# Swapping side chains on a minibinder for a GntR-type protein

A tryptophan near the start of a helix is the landmark of this binding site, with the target's N-terminal loop on one side and an arginine from another helix close by. The target is an HTH gntR-type domain-containing protein from Actinomycetes.

Target sequence: MSIDDSRPIWVQLVETFRINIVSGTWPPSSKIPSVRELALQAGVNPNTIQRALGELDRQGLTEAERAQGRFVTADQHVIDVTRAELALDATRDHITTVTQLGLSLDRAQELLAEQWTDIERTIREGDAQ

Starting minibinder, 63 residues: NIDYSKFTLEEKIEAMKTIIDDFISDVERVLKNNKGASPELVLKKIRSLAKYYGKELLEVATQ

Predicted structure:
Amino acid sequence: MSIDDSRPIWVQLVETFRINIVSGTWPPSSKIPSVRELALQAGVNPNTIQRALGELDRQGLTEAERAQGRFVTADQHVIDVTRAELALDATRDHITTVTQLGLSLDRAQELLAEQWTDIERTIREGDAQ
Amino acid sequence: NIDYSKFTLEEKIEAMKTIIDDFISDVERVLKNNKGASPELVLKKIRSLAKYYGKELLEVATQ
Repeated sequence: MSIDDSRPIWVQLVETFRINIVSGTWPPSSKIPSVRELALQAGVNPNTIQRALGELDRQGLTEAERAQGRFVTADQHVIDVTRAELALDATRDHITTVTQLGLSLDRAQELLAEQWTDIERTIREGDAQ
Repeated sequence: NIDYSKFTLEEKIEAMKTIIDDFISDVERVLKNNKGASPELVLKKIRSLAKYYGKELLEVATQ
């Protein structure tokens, strides 16, 4: 995980964990790694992990089961809403950037269409290395 | 977007303690990760953190 020192760490952990859930890295109903394991993986205090997981619980994305661990929701609607929120945020950032670069809507759409397959393939091949 | 208007006074106090603890932990991380950086850069990062956490504290106190 890449950490931006100028923003709260627990917020960045929530962002990362939301992506893990909507991408299927943590499938619906699956058990997520323990607080200790997540803290080691991220290089952060376990209390910071607990705060981030508490926020996921509040959003309905995870649920702690006493003595059994913490699980991703089975509720696909919550996952789908979260995916839509993340995609909208990325779209807003993209529109902001390309507008600052002077691209029109039509040109931005053409660029997405031209580049989609190549970039998607590069991302998939990069994950395989 | 936590709705603090439904928190009891005790829950608000606990939320504020957690916010302060997280702020301190993040400041400690800035200091650890930026040894040798200019004082101006370090202060800029700490001020950025303070803005985020200060806004959250204000939301707890005013709702």

All structures and binding outcomes here are computed, and only experiments could confirm them.

The binder meets the target with two helices. Helix 1 faces the target's I9, W10 and R51, while helix 2 follows the target's loop from D5 to P8 and also reaches W10 and R51. Each variant is built on the current lead, meaning the best design so far, and compared with it.

## L49F

The binder's L49, in helix 2, rests against the target's S6, R7 and P8. With phenylalanine there, the variant is a poorer predicted binder and is dropped. No reliable bound arrangement emerges, so there are no new contacts to read. The rigid ring may fit the loop less well than leucine does.

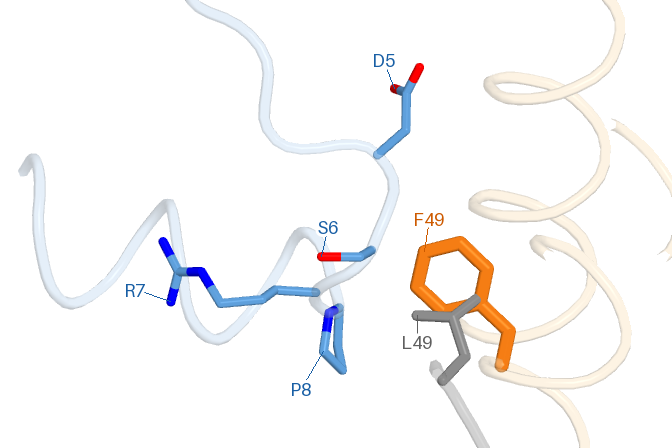
L49F beside target D5, S6, R7 and P8, with the old side chain gray, the new one orange and target residues blue. Each close-up shows one of several predicted models, with close polar atoms joined by dashes; only those that persist from model to model count as bonds in the text.

## R29K

On binder helix 1, R29 lies against the target's I9. Lysine keeps the positive charge on a slightly shorter chain. The result is a poorer predicted binder, so arginine stays. The variant's placement is uncertain, but the outcome suggests that charge alone is not what this position supplies.

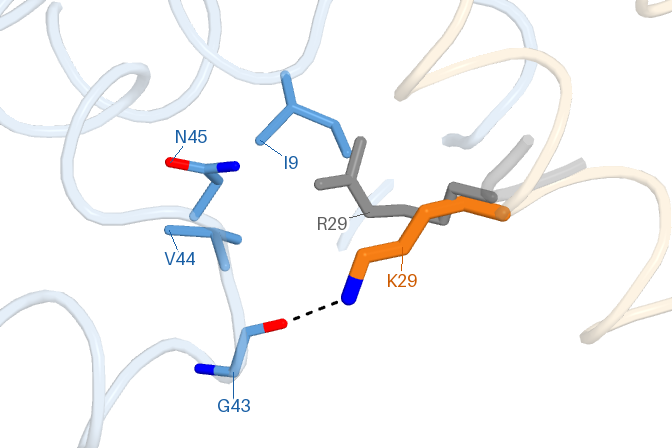
R29K with target I9, G43, V44 and N45.

## L49N

This swap puts a small, polar amide where the binder's L49 covers target S6, R7 and P8. It makes a poorer predicted binder, and leucine is kept. The complex cannot be modelled with confidence. Asparagine probably offers too little nonpolar surface, and burying an amide is costly without hydrogen-bond partners.

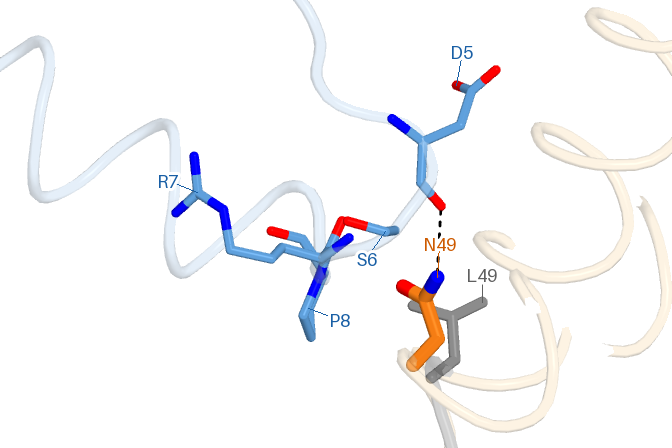
L49N next to the target loop from D5 to P8.

## I2L

I2, in the binder's N-terminal loop, only grazes the target's E55 and R58. Its isomer leucine leaves predicted binding about the same, and the lead is unchanged. L2 just brushes R58, so this position seems too peripheral for a shift in branching to matter.

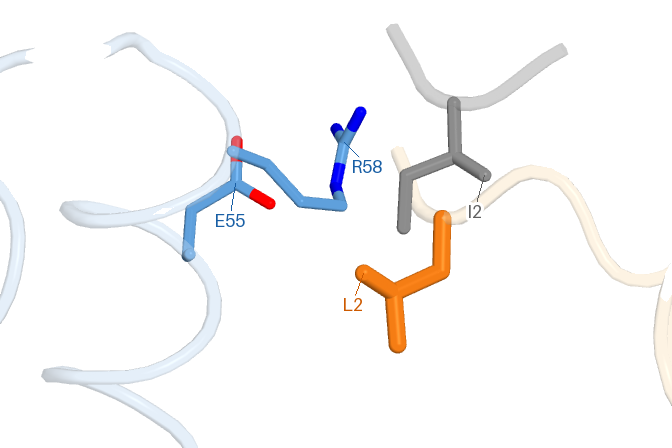
I2L near target E55 and R58.

## D22S

D22 in binder helix 1 presses against the target's W10 and R51 and forms a salt bridge with the arginine. Serine is smaller and neutral. The variant is a better predicted binder and becomes the current lead.

S22 makes a hydrogen bond to R51, giving up both the packing and the salt bridge. One plausible reading is that space beside W10 is tight, and a hydroxyl is easier to accommodate than a carboxylate that must shed its water. A salt bridge does not always repay that cost.

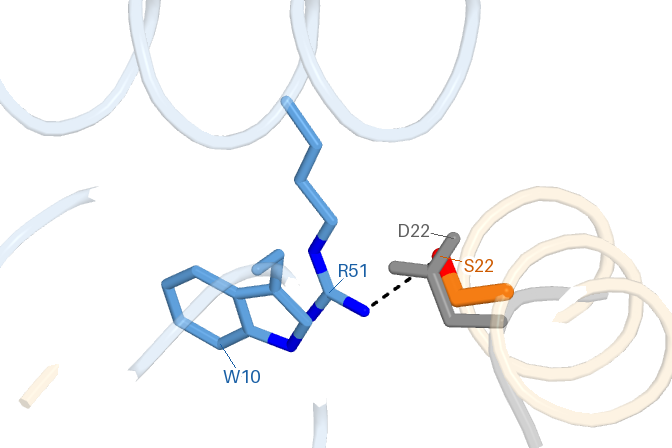
D22S with target W10 and R51.

## Y53K

The ring of Y53, in binder helix 2, sits against the target's P8 and W10. Swapping it for lysine yields a far poorer predicted binder, which is discarded. No dependable pose remains. Aromatic rings pair well with proline and tryptophan, and a flexible, charged chain is unlikely to replace that flat surface.

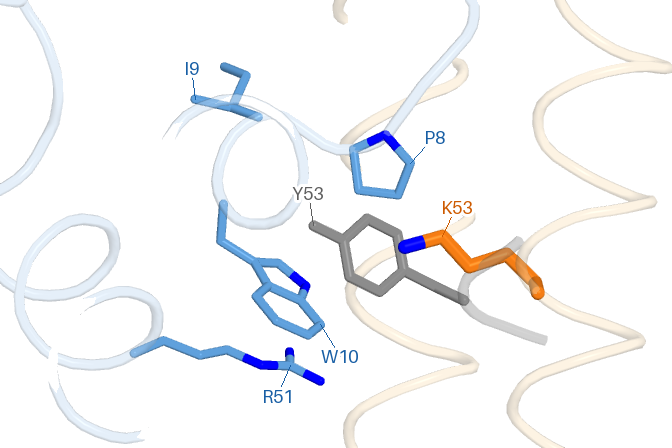
Y53K among target P8, I9, W10 and R51.

## S25K

S25 on binder helix 1 makes only glancing contact with the target's N45 and T48. With lysine in its place, the design is a far poorer predicted binder, so serine stays. The binding mode is unresolved, though crowding is a reasonable guess. A residue that touches little may still have no room to grow.

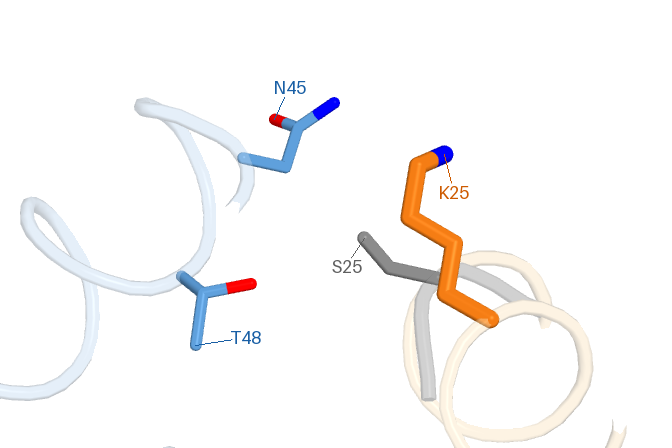
S25K beside target N45 and T48.

## L49Y

In the current lead, the binder's L49 contacts target S6 and R7. Tyrosine here makes a far poorer predicted binder and is not kept. Once more, no trustworthy complex emerges. Taken with phenylalanine and asparagine, this suggests a spot suited to a medium-sized aliphatic side chain.

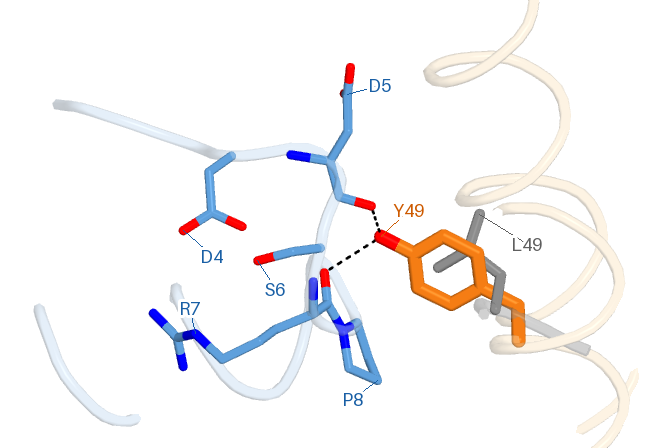
L49Y alongside target residues D4 through P8.

## K45Q

K45 in binder helix 2 lies against the target's D5 and forms a salt bridge with it. Glutamine is polar but uncharged. This is a far poorer predicted binder, and the lead keeps lysine. Q45 merely skims D5 and S6, so the likely cost is the loss of a charge pair that holds the target's loop.

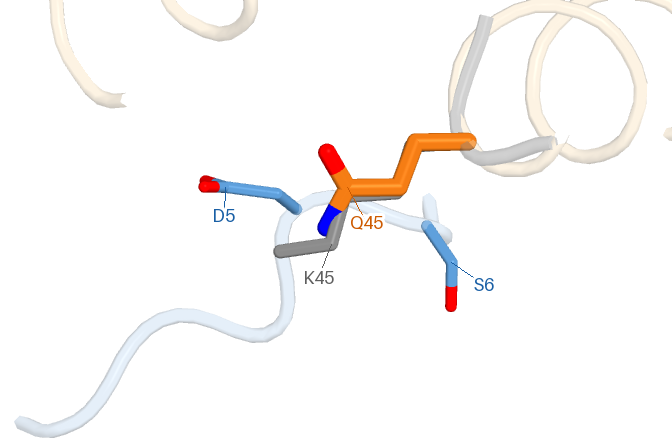
K45Q with target D5 and S6.

## S22N

The binder's S22, which hydrogen-bonds to target R51, becomes asparagine. The variant is a poorer predicted binder, leaving serine in place. N22 keeps a hydrogen bond to R51 and packs against W10 and R51, as aspartate did. Since this neutral residue also trails serine, size probably matters here as well as any effect of charge.

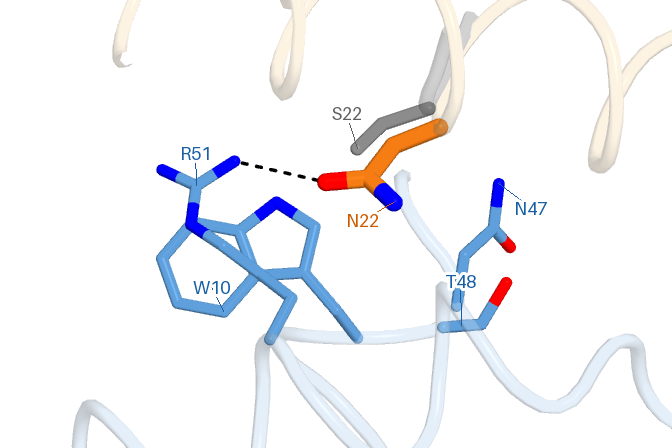
S22N surrounded by target W10, N47, T48 and R51.

## R29M

In the current lead, the binder's R29 touches target I9 and hydrogen-bonds to the backbone of G43. Methionine turns the design into a far better predicted binder, and it takes over as the lead.

M29 loses the hydrogen bond but nestles against both I9 and V44. These target side chains form a hydrophobic patch, which probably favors a nonpolar partner over a charged one. That would also explain why lysine brought no gain.

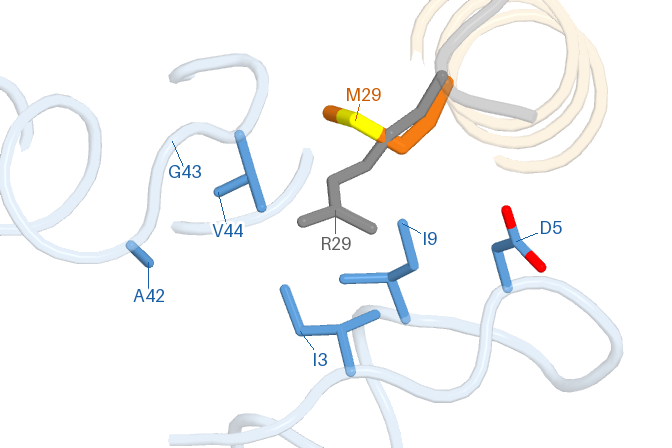
R29M with target I3, D5, I9, A42, G43 and V44.

## E11K+M29Y

Both swaps are in binder helix 1, where E11 has no lasting contact with the target and M29 covers target I9 and V44. Together they give a better predicted binder, and both are carried forward.

K11 makes no stable contact either. Y29 retains I9 and V44 and extends to the target's I3, D5 and G43, while the binder's I2 stops packing against target R58. The ring's broader footprint is the likelier source of the gain, but this variant cannot separate the two swaps.

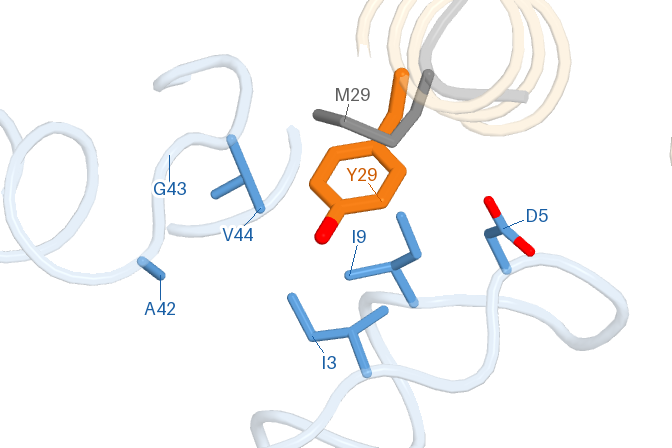
M29Y with target I3, D5, I9, A42, G43 and V44.

## D26Q+N34G

D26 in binder helix 1 leans on target I9 and hydrogen-bonds to its backbone, while N34 in the binder's loop hydrogen-bonds to target D5. Changing them to glutamine and glycine produces a far poorer predicted binder, and neither swap is kept.

The pose is too uncertain to interpret. Glutamine may be too long for the backbone hydrogen bond, and glycine has no side chain to offer D5. Either change, or both, could be responsible.

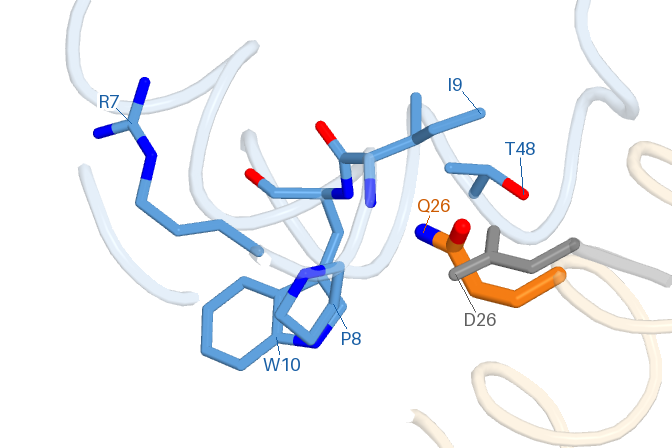
D26Q near target R7, P8, I9, W10 and T48.

## I19M

I19 on binder helix 1 is only just in contact with target R51. The methionine variant is a poorer predicted binder, so isoleucine remains. M19 touches R51 just as lightly, and farther along the helix Y29 loses its contact with target G43. These contacts do not clearly explain the drop.

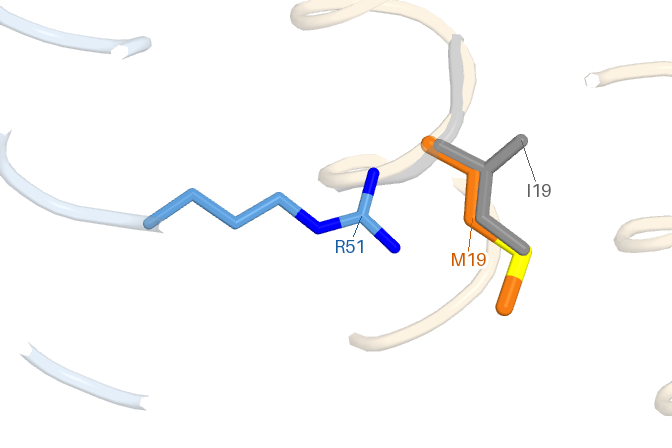
I19M beside target R51.

## S22W

Tryptophan replaces the binder's S22 and with it the hydroxyl that bonds to target R51. The outcome is a far poorer predicted binder, and the lead stands.

W22 lies against the target's N47 and R51 without that hydrogen bond. The binder's S25 gains a hydrogen bond to target N45, but its T18 no longer packs against R51. The bulky ring seems to disturb this corner, consistent with serine being both the smallest and the most favored residue tried here.

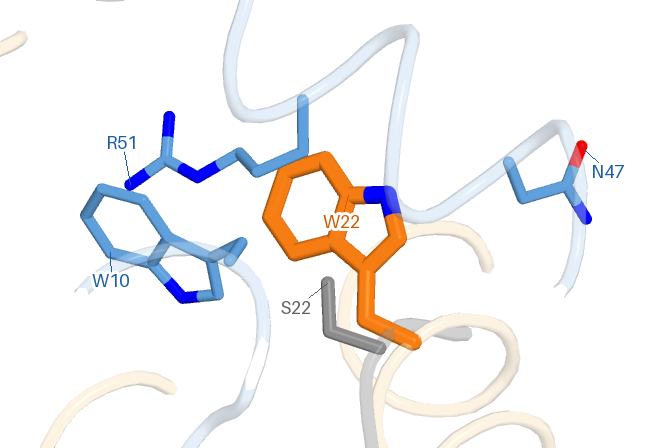
S22W with target W10, N47 and R51.

## E56L

From binder helix 2, E56 forms a salt bridge with target R51. Leucine at this position makes a far poorer predicted binder, so glutamate is retained.

L56 has no persistent target contact. The backbone of the binder's T18 picks up a hydrogen bond to R51, and Y29 loses target G43. With D22 already gone, E56 supplied the only salt bridge to R51, which may be why its removal costs so much.

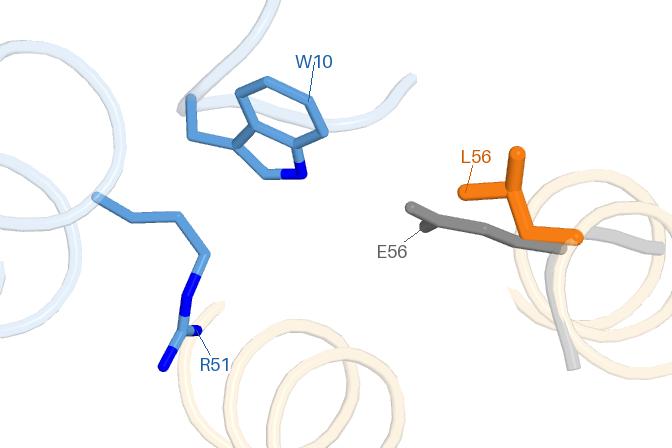
E56L near target W10 and R51.

## K11E+K35P

Neither K11 in binder helix 1 nor K35 in the following loop keeps contact with the target. Restoring glutamate at the first and placing proline at the second gives neither a better nor a poorer predicted binder, so the lead keeps both lysines.

The new residues also stay off the interface, although the binder's I2 regains its packing against target R58. This supports Y29 as the source of the earlier joint gain, unless proline is masking an effect at position 11.

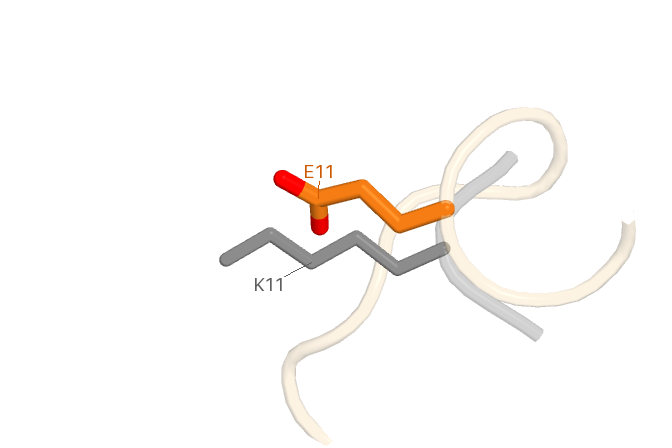
K11E, with no target residue close enough to be drawn.

## K32R

K32, near the end of binder helix 1, lightly brushes target G43. With arginine, the variant is about as good a predicted binder as the lead and is not adopted. R32 does form a hydrogen bond to the G43 backbone. At the rim of an interface, such a bond may do little more than replace one made with water.

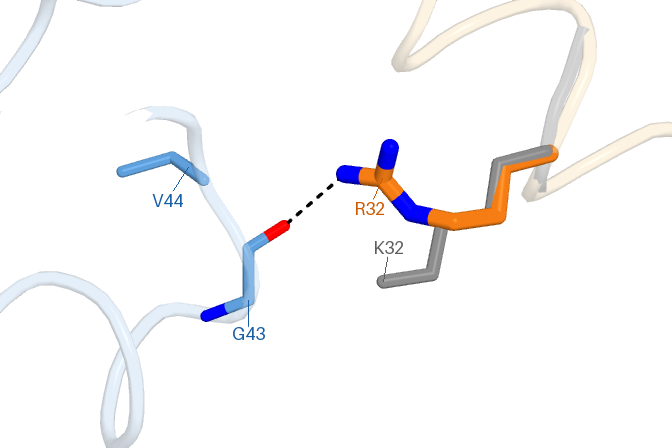
K32R next to target G43 and V44.

## The final design: E11K+D22S+R29Y

The best design overall comes from the E11K+M29Y variant and is a far better predicted binder than the start, with a confidently modelled interface.

Final sequence: NIDYSKFTLEKKIEAMKTIIDSFISDVEYVLKNNKGASPELVLKKIRSLAKYYGKELLEVATQ

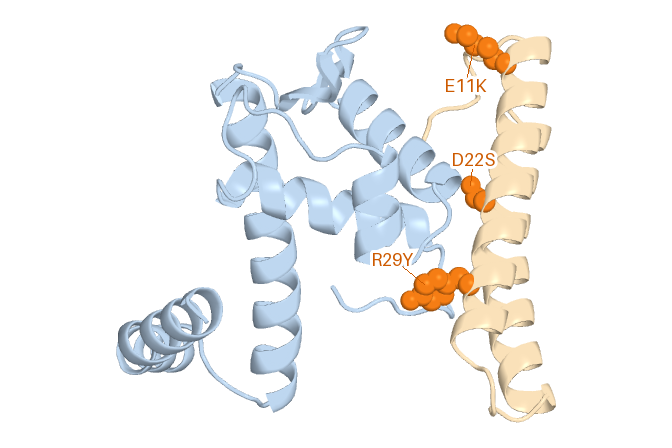
The whole final complex, with the target pale blue, the binder pale orange and side chains that differ from the start as orange spheres.

## What this target wants from a binder

The predictions favor well-fitted nonpolar surface. Binder position 29 does best with a large, uncharged side chain over the target's I9 and V44, with methionine helping on its own and tyrosine present in the best design. Position 49 favors leucine against target S6 and R7, and position 53 favors its aromatic ring against P8 and W10. The binder's Y52 also covers target R7 and P8, though it was never varied.

Two salt bridges appear to carry much of the predicted binding: binder K45 to target D5, and binder E56 to target R51. Beside R51, position 22 favors a small hydrogen-bonding residue, and position 25 prefers serine to lysine. The modelled hydrogen bonds from binder D26 and N34 look worth preserving, although they were only tested together, while the one from S48 to the target's S6 backbone is untested.

The predictions argue against aromatic rings or asparagine at 49, anything larger than serine at 22, lysine at 25, 29 or 53, methionine at 19, and loss of charge at 45 or 56. Swaps at the fringe, such as I2L and K32R, change little. Extra contacts alone are a poor guide on this target, where predicted binding seems to depend more on each side chain's size and polarity suiting its place.